The target is a TonB C-terminal domain-containing protein from Oxalobacteraceae.

Target sequence: MERTPPRTPAAIQLAANIDAYKSLAAQQIMAANGAYTFNGRLPPLLPAIVVLDLSVGPDGELKSVRVHRSRDSEASAAALAAVRRVQELFPPAAHLMHRHARTFDFSETFLFNEQYRFQLRTLSGPQ

Starting nanobody, numbered sequentially along the chain: QVQLQESGGGLVQAGGSLRLSCAASGTTVSDEDMGWYRQAPGKEREFVATIYWIGLTLYADSVKGRFTISRDNAKNTVYLQMNSLKPEDTAVYYCAVADFGSPEWDYWGQGTQVTVSS

This is the structural model for those sequences.
Amino acid sequence: MERTPPRTPAAIQLAANIDAYKSLAAQQIMAANGAYTFNGRLPPLLPAIVVLDLSVGPDGELKSVRVHRSRDSEASAAALAAVRRVQELFPPAAHLMHRHARTFDFSETFLFNEQYRFQLRTLSGPQ
Amino acid sequence: QVQLQESGGGLVQAGGSLRLSCAASGTTVSDEDMGWYRQAPGKEREFVATIYWIGLTLYADSVKGRFTISRDNAKNTVYLQMNSLKPEDTAVYYCAVADFGSPEWDYWGQGTQVTVSS
Repeated sequence: MERTPPRTPAAIQLAANIDAYKSLAAQQIMAANGAYTFNGRLPPLLPAIVVLDLSVGPDGELKSVRVHRSRDSEASAAALAAVRRVQELFPPAAHLMHRHARTFDFSETFLFNEQYRFQLRTLSGPQ
Repeated sequence: QVQLQESGGGLVQAGGSLRLSCAASGTTVSDEDMGWYRQAPGKEREFVATIYWIGLTLYADSVKGRFTISRDNAKNTVYLQMNSLKPEDTAVYYCAVADFGSPEWDYWGQGTQVTVSS
């Protein structure tokens, strides 16, 4: 019998809207990738920027992750791997989904420095 | 051949506003990283703002909250809206573009003078 994770505010939080959902999902990605991130200000030039499209099911199960826009194949691979490192469910999405939708779709942008460590656009905010 | 033409500079009183324009040719502003830098007499050129090709913006601390970089893709032009201007904003303002994959700003405009009087 596998241990189920305990229910916690982070594991069962219901996002009030799409922006809140993206913030929670971005926090889960950051938490899974501590060795691959950087802190502080963005540099005036970023070596790589990768836009991913994510689709999750009503209960937060990752259904797909795809590169939407990128100019750097190594950074693309790193961004995909970063999302796939998240082992728990993403936040529940059913309450945000259109009637009859099979997935809740959203994007995230990875902002890579010269060491290929990243920040997420959702959490970086206006700089 | 990439060319950048700044305009919109001038003399303005402290607390006033100006909008700088950078018209680009030979490149598409929505496909590149575009930036604004400034240089006051006797000082080094300093970073002001960047708009990355994905539309994300970055500002120097000294201008954050007062300046806004934007672009109009139909006019192939980048703007710098400057509000709440201070005498320390007095400088020549330069537009720059970085080509894909470049670690440096590859092309620069000729600059436009902004003078803020107290």

All structures and outcomes here are computational predictions, untested by experiment.

## Mutant 1

Tyr52His/Leu56Ile/Phe100Tyr alters the binder's CDR2 and CDR3 loops. Tyr52 hydrogen-bonds to the target's Pro43 backbone and lies against its Leu45, Leu46 and Ile49; Leu56 touches target Leu111, and Phe100 target Arg71. Predicted binding strength is about level with the start, which remains the working design.

Tyr100 gains hydrogen bonds to the target's Arg71 and Asp72 backbone, and Ile56 shifts to target Ile49 and Arg121. The smaller His52 loses target Pro43 and Leu45, so gains and losses may cancel.

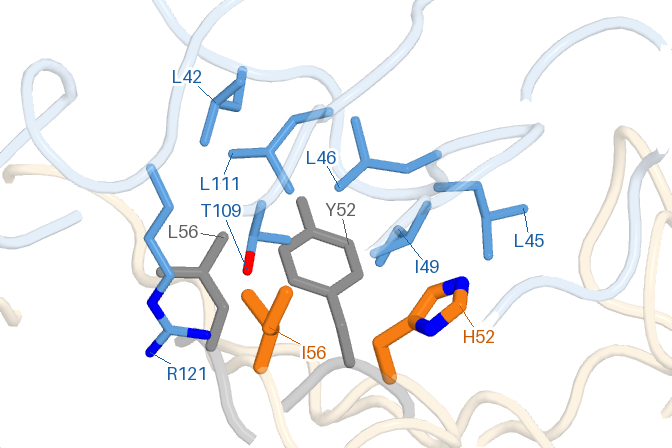
Tyr52His/Leu56Ile, with old side chains gray, new ones orange and target residues, including Leu45, Ile49 and Leu111, blue. Only one of the repeated predictions is pictured each time, with dashes for its possible hydrogen bonds; the text goes by what most predictions agree on, which may be fewer bonds.

## Mutant 2

Thr50Ile/Phe100Trp replaces a threonine hydrogen-bonded to the target's Pro44 backbone and the ring against target Arg71. With these substitutions, the binder is predicted to grip worse. No reliable bound structure emerges, although isoleucine's lack of a hydroxyl is a plausible cause.

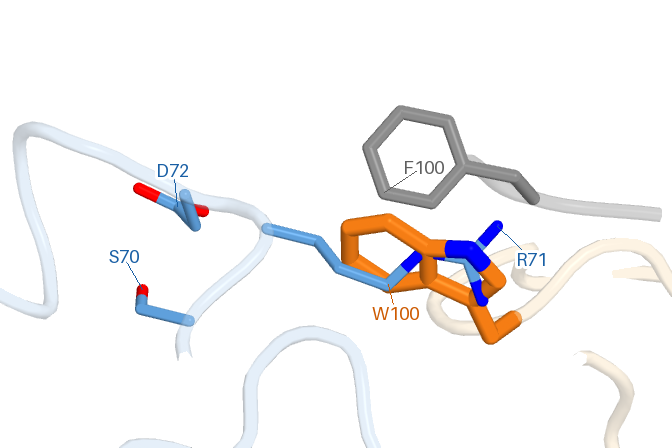
Phe100Trp, overlaid on the earlier pose, near target Ser70, Arg71 and Asp72.

## Mutant 3

Tyr52Ile/Trp53Met/Ala98Trp changes the tyrosine bonded to target Pro43, a tryptophan touching target Ile49, Arg69 and Arg71, and an alanine against target Leu45. The combination greatly weakens predicted affinity. The binder cannot be placed with confidence; it may suffer from losing aromatic surface in CDR2, or from crowding at position 98.

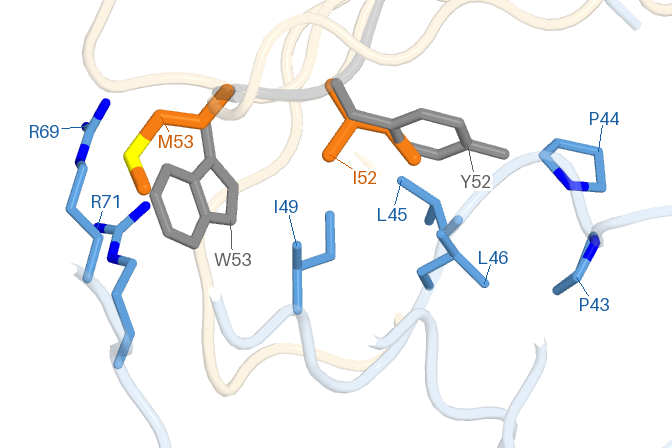
Tyr52Ile/Trp53Met, overlaid on the earlier pose, near target Pro43, Ile49 and Arg71.

## Mutant 4

Asp31Asn/Phe100Leu changes residues that meet target Arg71, the first through a backbone hydrogen bond and the second by packing. Computed binding strength is higher, and this becomes the working design.

Both contacts persist, while binder Tyr59 loses its backbone bond to target Arg41, so the contacts do not explain the gain.

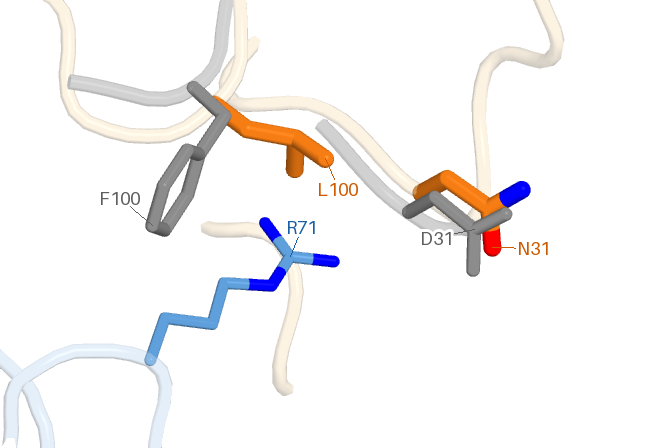
Asp31Asn/Phe100Leu beside target Arg71.

## Mutant 5

In Leu58Asn/Leu100Phe/Pro103Arg, the outgoing Leu58 touches target Leu42 and Gln127, Leu100 meets target Arg71, and Pro103 only grazes target Leu45. The mutant is expected to grip better, and all three substitutions are kept.

Asn58 hydrogen-bonds to the target's Arg41 and to its backbone at Leu42 and Pro43. Arg103 rests on target Pro47, forms a salt bridge with target Asp72 and hydrogen-bonds to target Tyr116. The restored Phe100 still meets Arg71, and binder Tyr59 regains its bond. The added polar contacts probably help, although no substitution is isolated.

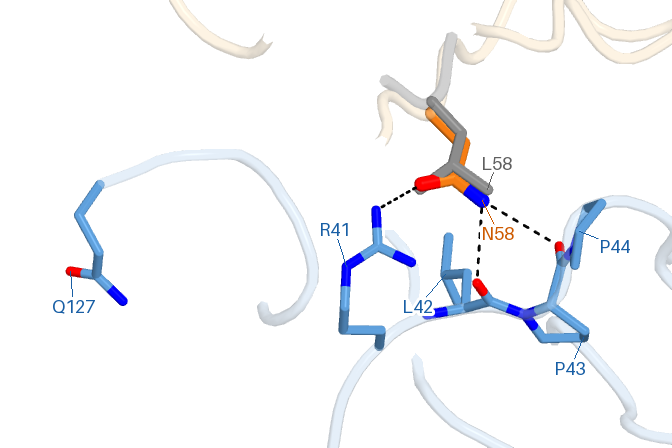
Leu58Asn beside target Arg41, Leu42, Pro43 and Gln127.

## Mutant 6

Asn31Asp/Asp33Tyr/Arg103Lys changes the residue bonded to target Arg71, an aspartate against target Leu45, and the arginine reaching target Pro47, Asp72 and Tyr116. Together they sharply weaken modelled affinity.

Asp31 adds a salt bridge to Arg71 and Tyr33 bonds to the target's Leu46 backbone, but Lys103 loses the arginine's contacts, and binder Tyr52 leaves target Pro44 and Leu45. These losses seem to outweigh the new bonds.

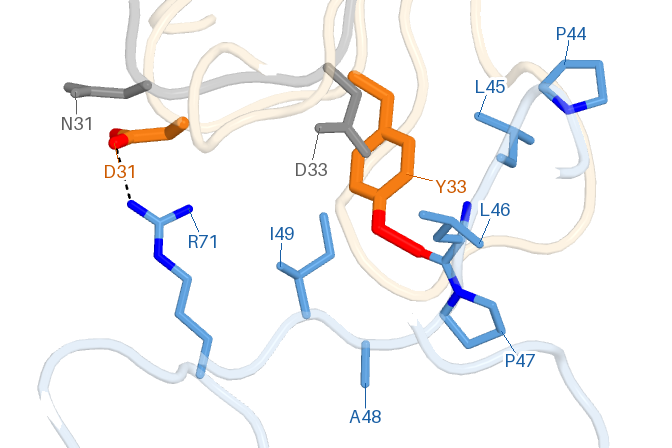
Asn31Asp/Asp33Tyr near target Leu45, Leu46 and Arg71.

## Mutant 7

Tyr59Glu/Glu104Thr replaces a tyrosine whose backbone bonds to target Arg41 and a glutamate that merely brushes target Leu45. Predicted binding strength rises above that of the working design, and both substitutions carry forward.

The new residues keep those contacts, and binder Asp61 now also packs against Arg41. Negative charge near this arginine may be favorable, though removing the charge at 104 could also matter.

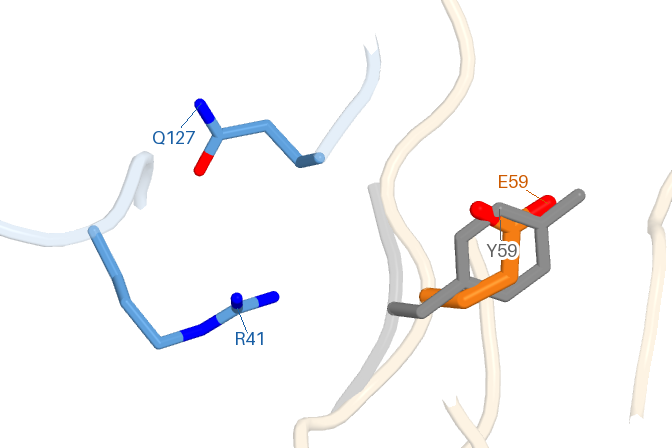
Tyr59Glu near target Arg41 and Gln127.

## Mutant 8

Tyr52Arg/Arg103Ile removes the tyrosine spanning target Pro43 to Leu46 and Ile49, and the arginine against target Pro47. The binder is predicted to grip far worse, and its placement is uncertain. A charge at 52 probably suits this nonpolar patch poorly, and losing Arg103 may add to the cost.

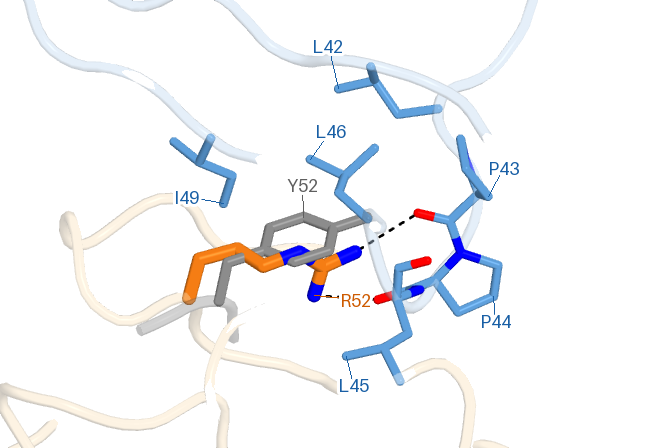
Tyr52Arg among target Pro43, Leu45, Leu46 and Ile49.

## Mutant 9

Asp33Tyr/Leu56Ile changes the aspartate against target Leu45 and the leucine now touching target Leu111 and Arg121. The pair greatly reduces computed affinity.

Tyr33 again bonds to the target's Leu46 backbone while binder Tyr52 loses Leu45, suggesting that the added ring disturbs Tyr52's packing. Ile56 keeps Arg121 but loses Leu111.

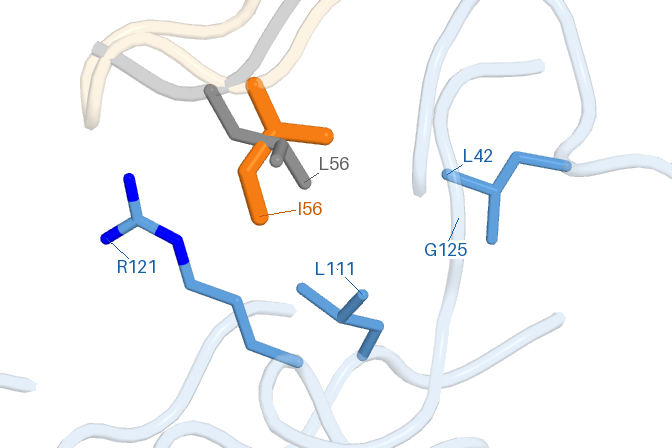
Leu56Ile near target Leu42, Leu111 and Arg121.

## Mutant 10

Leu56Ile/Arg103Lys exchanges the leucine against target Leu111 and Arg121 and the arginine against target Pro47. Modelled binding strength is far lower than for the working design.

Lys103 retains Pro47, but Ile56 again misses Leu111, and binder Ala98 loses target Leu45. Because charge and hydrophobicity are essentially preserved, side-chain shape probably matters at one or both sites.

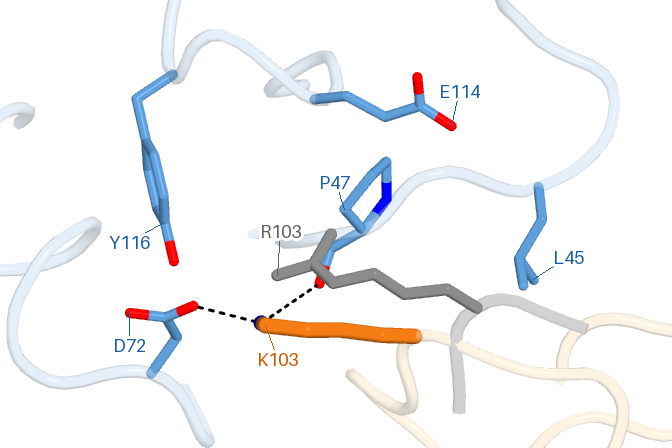
Arg103Lys near target Pro47, Asp72 and Tyr116.

## Mutant 11

Asn31Trp/Phe100Trp enlarges residues that respectively bond to and lie against target Arg71. The expected grip is about the same, and the working design is unchanged. Both contacts survive, plausibly because position 31 bonds through its backbone and position 100 has room for a larger ring.

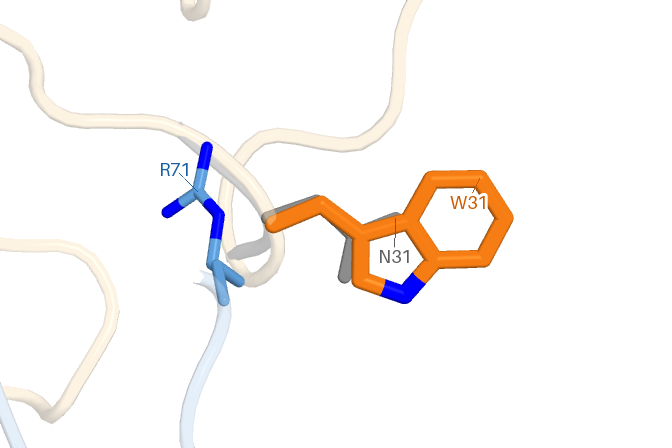
Asn31Trp beside target Arg71.

## Mutant 12

Thr50Trp/Ile54Trp replaces the threonine bonded to the target's Pro44 backbone and an isoleucine touching target Ile49. This severely weakens predicted affinity. With no dependable complex to inspect, crowding by the large rings and loss of the hydroxyl remain only possible causes.

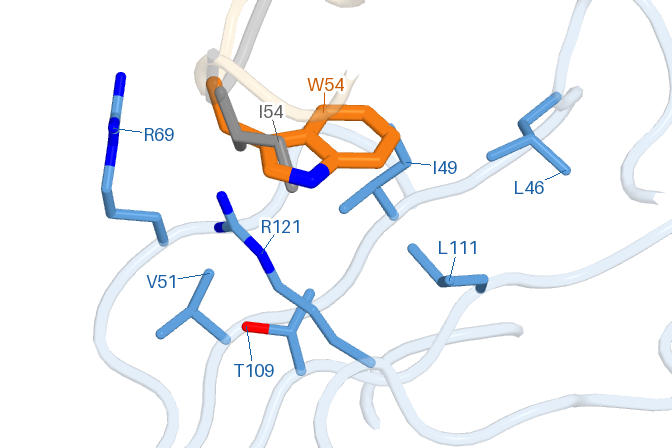
Ile54Trp, overlaid on the earlier pose, near target Ile49, Val51 and Arg121.

## Mutant 13

Asn31Ser/Thr50Ser/Leu56Phe changes the hydrogen-bond partners of target Arg71 and Pro44, and the leucine against target Leu111 and Arg121. Computed binding strength falls below that of the working design.

The serines preserve the bonds, and Phe56 adds target Leu42 to the leucine's contacts. Binder Trp105 gains target Pro44, while binder Asn58 loses target Gln127. These changes do not clearly account for the decline.

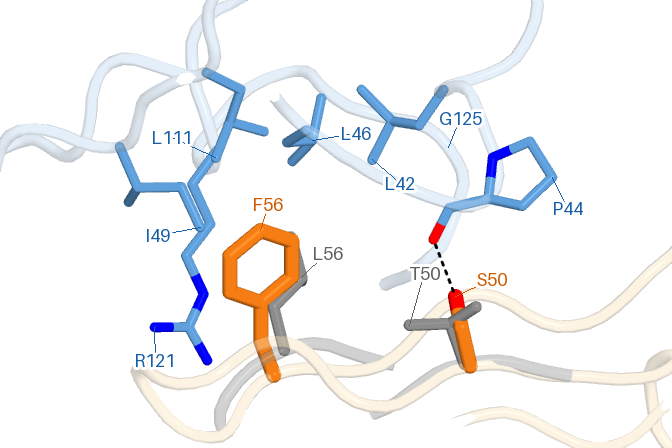
Thr50Ser/Leu56Phe near target Leu42, Pro44 and Leu111.

## Mutant 14

Gly55Gln/Trp105Glu replaces a glycine that scarcely reaches target Arg121 and a tryptophan resting on target Leu45. The binder is predicted to hold the target far less well.

Gln55 remains peripheral, and Glu105 makes no lasting contact. Binder Tyr52 also loses Leu45. Uncovering this leucine probably costs more than is recovered by new contacts from binder Tyr52 and Phe100 to target Pro44 and Pro47, respectively.

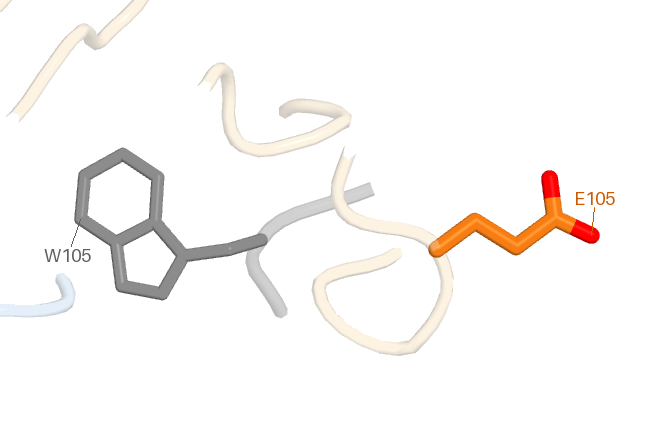
Trp105Glu, with the old binder overlaid on the new pose and no target residue near enough to draw.

## Mutant 15

Leu56Ile/Glu59Tyr changes the leucine against target Leu111 and Arg121 and the glutamate whose backbone bonds to target Arg41. The pair weakens modelled affinity.

Tyr59 keeps the bond and touches target Gln127, but Ile56 loses Leu111 and binder Asp61 no longer packs against Arg41. Either loss could contribute.

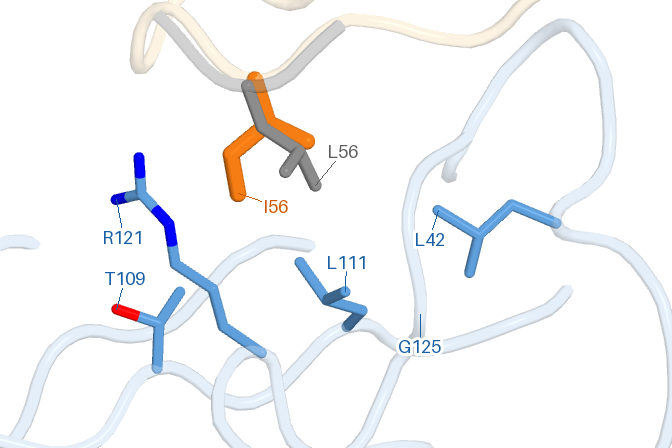
Leu56Ile near target Thr109, Leu111 and Arg121.

## Mutant 16

Ile54Val/Glu59Pro replaces the isoleucine against target Ile49 and the glutamate bonded to target Arg41. Predicted binding strength is higher than for the working design, and both substitutions are kept.

Val54 retains Ile49 and gains a backbone hydrogen bond to target Arg121. Pro59 loses the Arg41 bond and only skims target Pro126 and Gln127. The smaller valine may let CDR2 settle closer, or proline may stiffen the backbone.

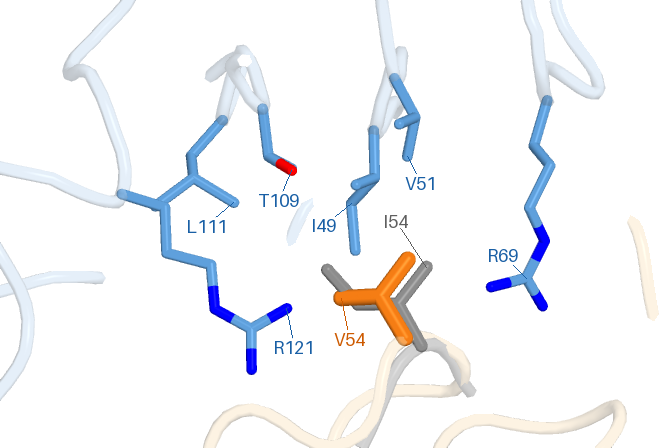
Ile54Val near target Ile49, Val51 and Arg121.

## Final design

Mutant 16 is the best overall. It carries Asp31Asn/Ile54Val/Leu58Asn/Tyr59Pro/Pro103Arg/Glu104Thr and is predicted to bind far better than the start, with a confidently modelled interface.

Final sequence: QVQLQESGGGLVQAGGSLRLSCAASGTTVSNEDMGWYRQAPGKEREFVATIYWVGLTNPADSVKGRFTISRDNAKNTVYLQMNSLKPEDTAVYYCAVADFGSRTWDYWGQGTQVTVSS

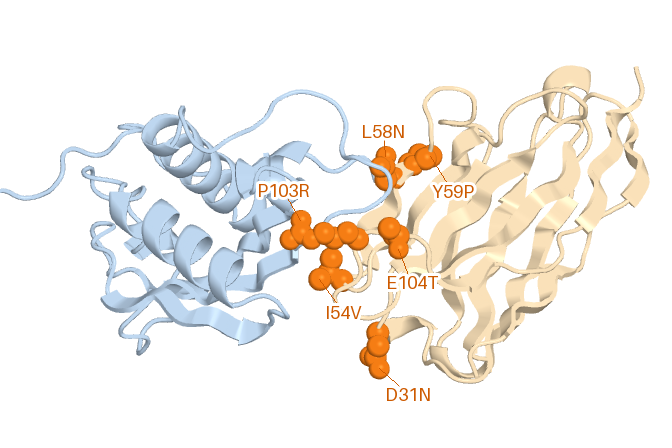
The final complex, with the target pale blue, the binder pale orange and side chains that differ from the start as orange spheres.

## What the target wants

The predictions favor a binder that covers the nonpolar side chains of the target's Arg41 to Pro47 loop while hydrogen-bonding to its backbone. Binder Thr50, Tyr52 and Asn58 supply the bonds, and binder Asp33, Phe47, Tyr52, Ala98 and Trp105 surround target Pro44 and Leu45. This suggests compact polar residues at 50 and 58, aromatics at 52 and 105, and arginine at 103 to reach target Pro47 and Tyr116.

Nearby, the models favor binder Trp53 and a compact Val54 against target Ile49, Leu56 against target Leu111 and Arg121, and Asp61 paired with target Arg41. Binder positions 31 and 100 appear more tolerant.

Because substitutions always come in groups, individual liabilities are inferred. The predictions disfavor bulk at binder positions 33, 50, 54 and 98, nonaromatic replacements at 52, 53 or 105, and lysine or isoleucine at 103. Isoleucine at 56 consistently loses target Leu111 and appears in one neutral mutant and three predicted to be weaker. Extra hydrogen bonds do not seem to compensate for lost packing around target Leu45.